# Reading the interface of a THEM4 minibinder

How do you grip a surface where greasy strand residues lie among loops full of charges and backbone polar groups? A binder has to cover the hydrophobic parts while giving the polar ones suitable partners. That is the problem at this site on the acyl-coenzyme A thioesterase THEM4, from Bacillota. Nothing here is measured: structures and binding effects alike are computational predictions.

Target sequence: MKELPAAKKCFVCGDGNPSGLQVRFYHDGNEAKAVFIPDSRWEGYPGVVHGGILASLLDEVMYKAVFASEGNVVTARMSVRFRNPARVGSLLHLVGRVGEKKGRFVTAKGEIRDSENRPIATAEGVFCLLSPEQEEQFGAADLFGERSSTR

Starting minibinder, 91 residues: SKDFKDLEKLARKLIRAAEKIIKKEGLEIKEFIAAFLYFKDNDDLIIAPRFELKDGSEVKVEFVKKAKSEEYEARLTVNGKERGRYKVKID

The binder meets the target mainly through its first helix and first strand. Each round makes one change to the incumbent, meaning the best design so far.

## Round 1: Tyr38 to Trp

The Tyr38 to Trp substitution greatly reduces predicted affinity. Tyr38, on the binder's first strand, lies against the target's Arg24. With Trp, the complex has no reliable pose, so there are no new contacts to compare. The larger ring may be hard to accommodate in this design. The starting sequence remains the incumbent.

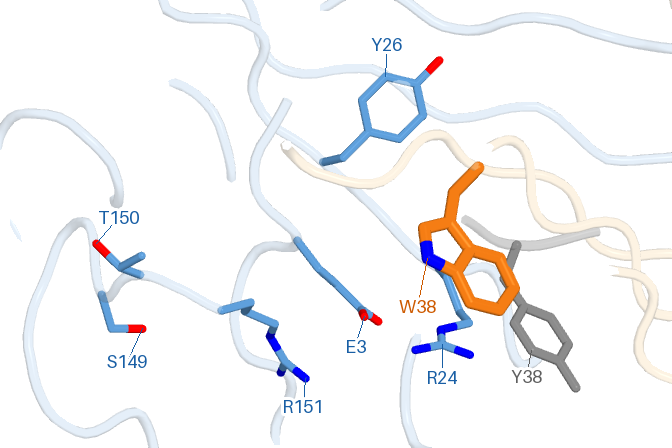
Binder Tyr38 to Trp near target Glu3, Arg24 and Tyr26, with the old side chain gray, the new one orange and target residues blue. Each close-up shows one of several predicted models, with close polar atoms joined by dashes; only those that persist from model to model count as bonds in the text.

## Round 2: Arg12 to His

According to the prediction, Arg12 to His makes the binder far better at holding the target. On the first helix, Arg12 hydrogen-bonds to the backbone of target Gly89. His keeps that bond and also packs against target Ile37 and Gly89, plausibly because a compact ring offers a flat face close to the helix.

The pose shifts too. Among other adjustments, binder Glu31 gains a salt bridge to target Arg41, while binder Phe39 leaves target Tyr26, so the benefit may not be wholly local. His12 is carried forward.

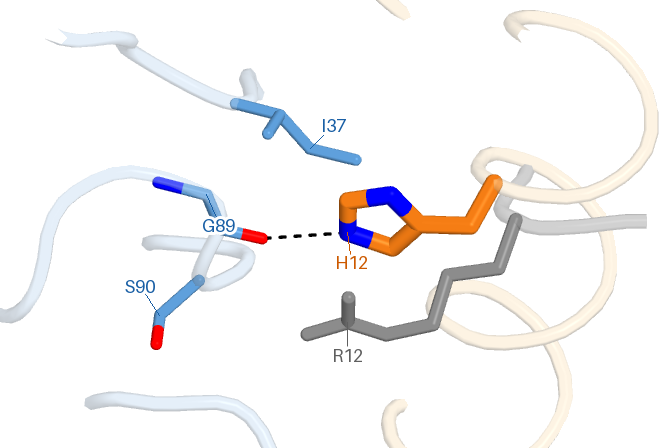
Binder Arg12 to His beside target Ile37, Gly89 and Ser90.

## Round 3: Phe4 to Tyr

With Phe4 to Tyr, the binder may well bind the target far less avidly, in the model's estimate. Phe4, on the first helix, rests on target Leu91, His93 and Ser115. Tyr touches the same residues, so the contacts do not explain the drop. One possibility is that its hydroxyl is partly buried without a partner. Phe4 stays.

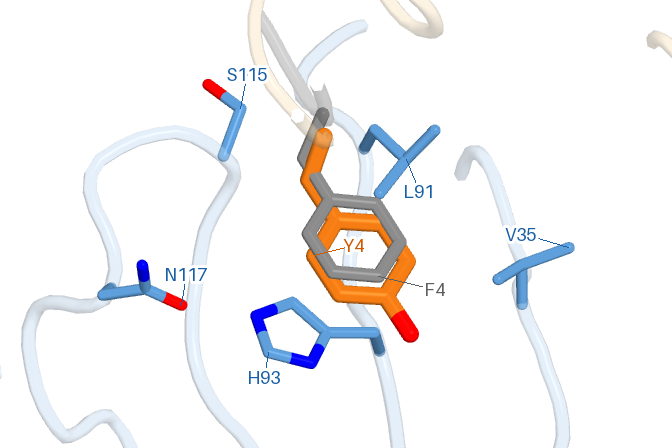
Binder Phe4 to Tyr among target Leu91, His93 and Ser115.

## Round 4: Arg50 to Tyr

Note on Arg50 to Tyr: it weakens predicted affinity. From the second strand, Arg50 hydrogen-bonds to the backbone of target Pro18 and Gly20 and packs against Gln22, although it sits near the like charge of Arg41. Tyr makes no lasting contact, and the pose moves, breaking the salt bridge between binder Glu31 and target Arg41. The stiff ring may suit this loop region poorly. The incumbent stands.

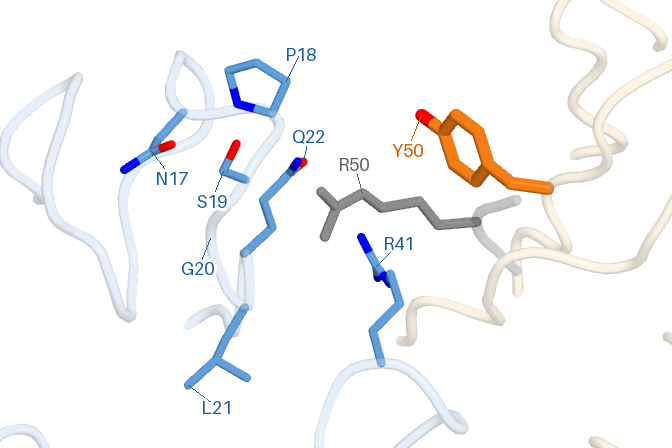
Binder Arg50 to Tyr near target Pro18, Gly20, Gln22 and Arg41.

## Round 5: Ile33 to Tyr

Our model estimates that Ile33 to Tyr sharply diminishes binding. Ile33, on the first strand, packs against target Arg41 and Trp42, and its backbone hydrogen-bonds to Asp39 and Trp42. Tyr adds a hydrogen bond to Arg41 but keeps only that neighbor. The binder shifts, also losing the backbone bond from its Ala35 to target Ile37. One new polar contact seems poor payment for disturbed strand pairing, and Ile33 is retained.

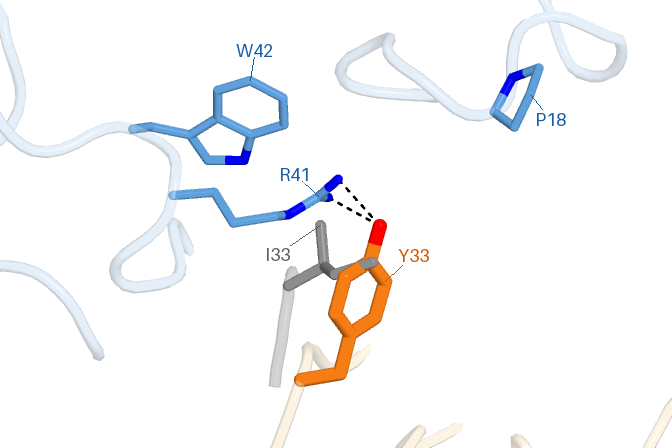
Binder Ile33 to Tyr beside target Pro18, Arg41 and Trp42.

## Round 6: Glu8 to Gly

In terms of predicted binding, Glu8 to Gly makes the binder far inferior to the incumbent. Glu8, on the first helix, hydrogen-bonds to target Ser115 and the backbone of Leu91, and packs against both. With Gly, the model cannot place the binder convincingly. Removing the side chain probably removes an anchor, and glycine may also loosen the helix. Glu8 stays.

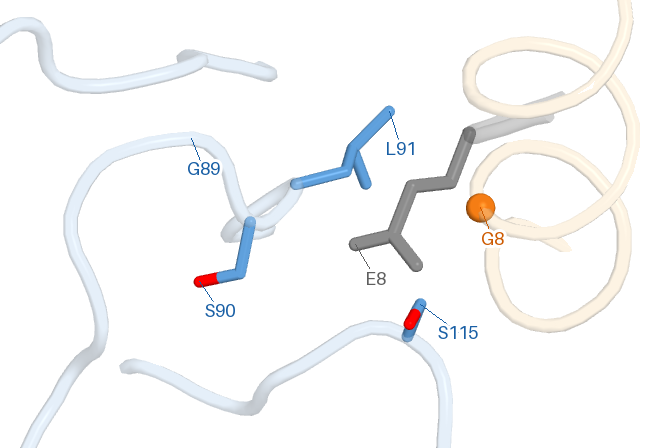
Binder Glu8 to Gly opposite target Ser90, Leu91 and Ser115.

## Round 7: Arg50 to Asn

The Arg50 to Asn substitution is roughly neutral for predicted affinity. Like Tyr, Asn gives up the arginine's loop contacts and finds no stable replacement. The pose shifts and again loses the Glu31 salt bridge, while binder Phe39 returns to target Tyr26.

Arginine's hydrogen bonds therefore look dispensable, perhaps offset by repulsion from target Arg41, and their loss alone cannot explain the Tyr result. With no clear gain, the incumbent keeps Arg50.

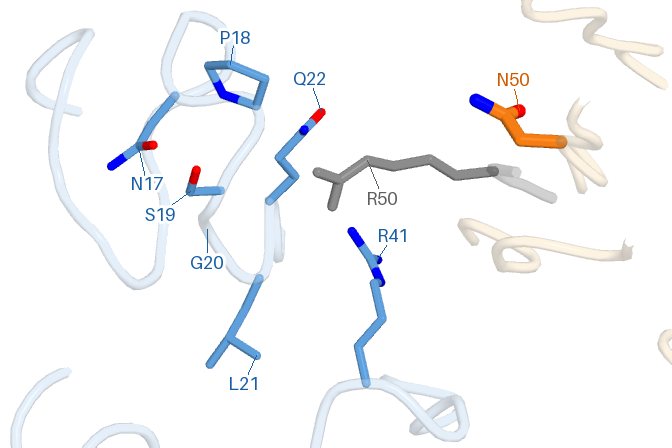
Binder Arg50 to Asn near target Pro18, Gly20, Gln22 and Arg41.

## Round 8: Leu37 to Ile

According to the prediction, Leu37 to Ile makes the binder much worse at holding the target. Leu37, on the first strand, pairs its backbone with target Val35 and packs against Val35, Phe36 and Ile37. The isomer keeps its Val35 contacts but trades the other two for Leu91. Binder Arg50 also loses its bond to target Pro18. Branching nearer the backbone apparently fits this hydrophobic patch less well, so Leu37 remains.

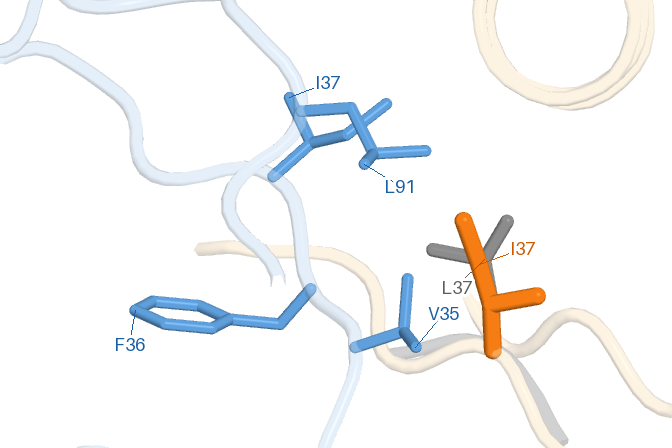
Binder Leu37 to Ile against target Val35, Phe36, Ile37 and Leu91.

## Round 9: Phe4 to Met

With Phe4 to Met, the binder is expected to bind the target less avidly. Met still reaches target Leu91, His93 and Ser115, so the contacts again offer no explanation. A flexible chain may cover this surface less snugly than a flat ring. The change is dropped.

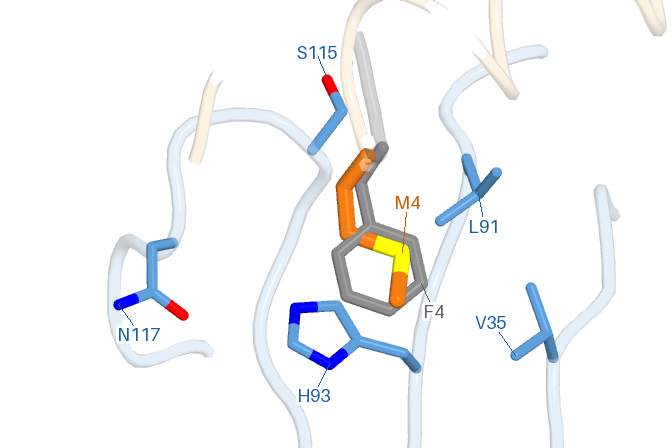
Binder Phe4 to Met among target Leu91, His93 and Ser115.

## Round 10: Phe4 to Leu

Note on Phe4 to Leu: it greatly weakens computed affinity. Leu keeps target His93 and Ser115 but loses Leu91. Elsewhere, binder Ile33 loses its backbone bonds to target Asp39 and Trp42. Taken with Tyr and Met, this suggests that neither hydrophobicity nor aromaticity is enough, and that the shape of Phe matters. Phe4 stays.

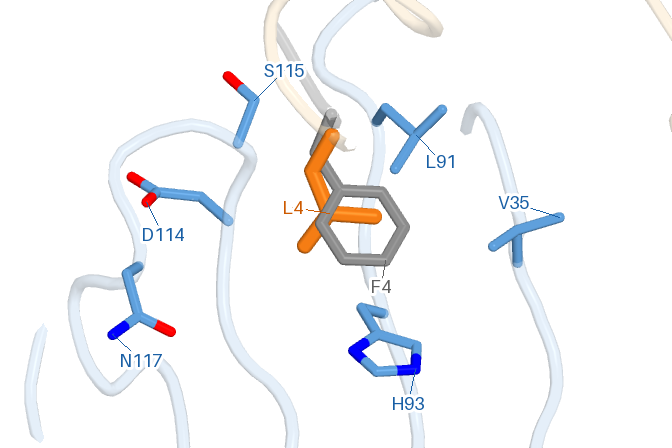
Binder Phe4 to Leu among target Leu91, His93 and Ser115.

## Round 11: His12 to Lys

Our model estimates that His12 to Lys strongly diminishes binding. Lys preserves the hydrogen bond to the backbone of target Gly89 but loses the packing on Ile37 and Gly89, much like the original Arg. Since all three residues make the bond, the ring's packing is the likely advantage. His12 is kept.

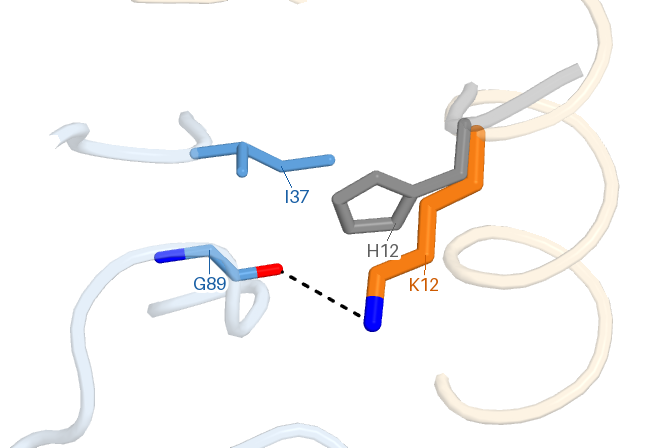
Binder His12 to Lys beside target Ile37 and Gly89.

## Round 12: Tyr38 to Asp

For predicted binding, Tyr38 to Asp leaves the binder far behind the incumbent. Tyr38 now packs against target Arg24 and Tyr26 and hydrogen-bonds to Arg24. An acid beside an arginine sounds attractive, yet Asp yields no trustworthy pose. A short carboxylate presumably cannot replace the ring's broad surface. Tyr38 remains.

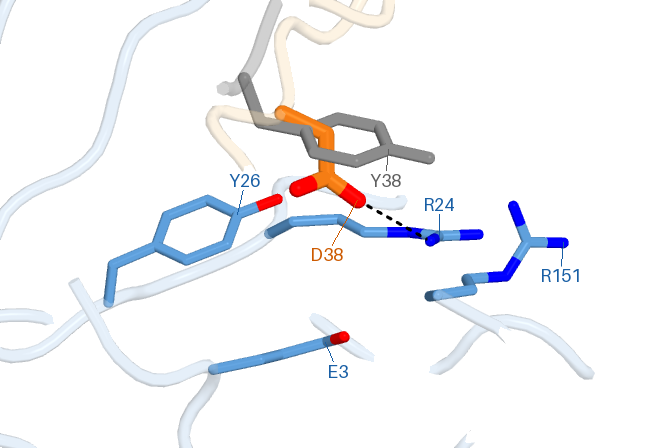
Binder Tyr38 to Asp near target Glu3, Arg24 and Tyr26.

## Round 13: Phe36 to Thr

The Phe36 to Thr substitution greatly enhances predicted affinity. The binder's Phe36, on the first strand, only grazes target Gln22, Val35 and Phe36. Thr packs against target Arg24 and hydrogen-bonds to its backbone. A small hydroxyl-bearing residue, comfortable in a strand, seems to serve this exposed backbone better than a bulky, underused ring. Thr36 joins His12 in the new incumbent.

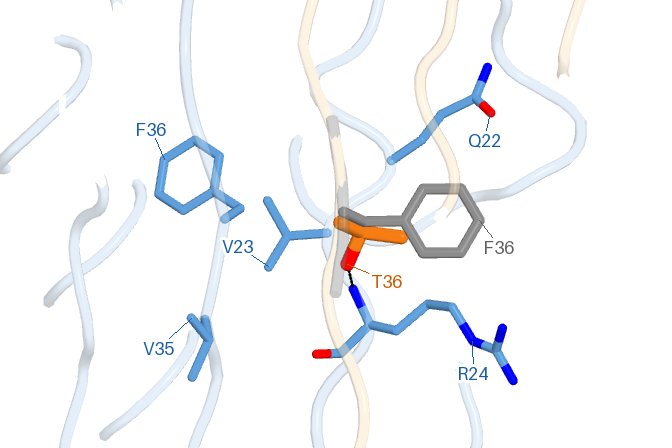
Binder Phe36 to Thr near target Gln22, Arg24, Val35 and Phe36.

## Round 14: Tyr38 to Trp

According to the prediction, Tyr38 to Trp now makes the binder no better or worse at holding the target. Tyr packs against target Arg24 and Tyr26, whereas Trp keeps only Arg24. This same change is very costly in round 1, so size alone cannot rule Trp out. With His12 and Thr36 present, the interface may be secure enough to tolerate it, though their roles are not separated. Tyr38 stays.

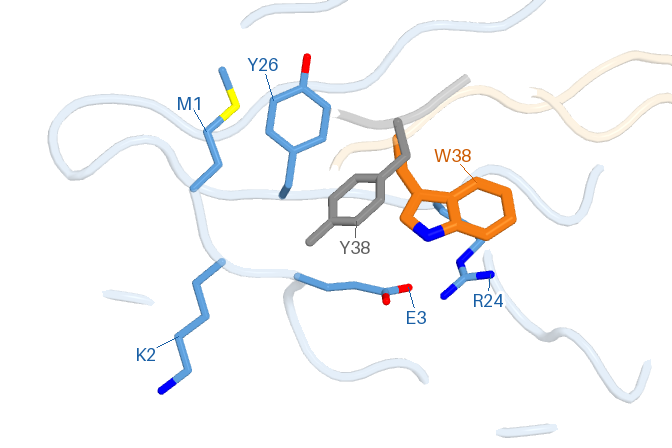
Binder Tyr38 to Trp near target Met1, Arg24 and Tyr26.

## Round 15: Glu62 to Lys

With Glu62 to Lys, the binder is expected to bind the target much as before. Glu62, on the third strand, forms a salt bridge with target Arg24. Lys has no persistent contact, while binder Thr36 gains a hydrogen bond to the backbone of target Gln22. The bridge may be worth little, or the new bond may compensate. The incumbent is unchanged.

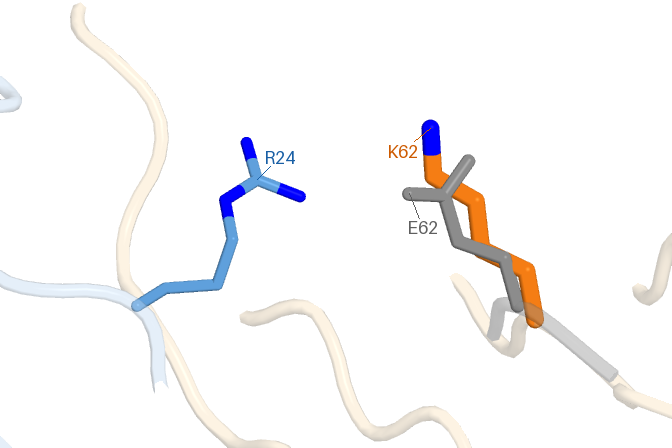
Binder Glu62 to Lys near target Arg24.

## What this target wants

The best design carries Arg12 to His and Phe36 to Thr. It has a confidently modelled interface and is predicted to bind far better than the start.

Final sequence: SKDFKDLEKLAHKLIRAAEKIIKKEGLEIKEFIAATLYFKDNDDLIIAPRFELKDGSEVKVEFVKKAKSEEYEARLTVNGKERGRYKVKID

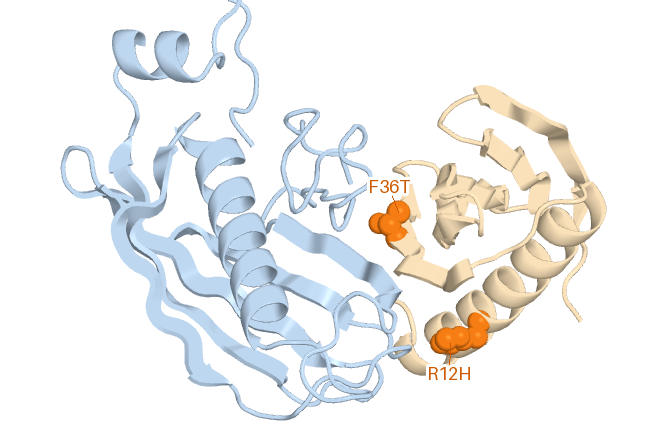
The final complex, with the target pale blue, the binder pale orange and the side chains that differ from the start as orange spheres.

On the binder's helix, the predictions favor Phe4 against target Leu91 and His93, Glu8 bonding to Ser115 and the Leu91 backbone, and a His12 ring that both packs and hydrogen-bonds at Gly89.

Along the binder's first strand, they favor intact backbone pairing, with Ile33 against target Trp42 and Leu37 on the hydrophobic patch at Val35. Position 36 does best with small, polar Thr reaching the Arg24 backbone, and position 38 with an aromatic ring over Arg24, Tyr being the safer choice. The charges at binder positions 50 and 62 look negotiable.

They argue against Gly at 8, long cations at 12, Tyr at 33 or 50, Phe at 36 and Asp at 38. Even conservative-looking swaps at positions 4 and 37 carry a predicted cost, which suggests that this surface rewards exact shape as well as the right kind of chemistry.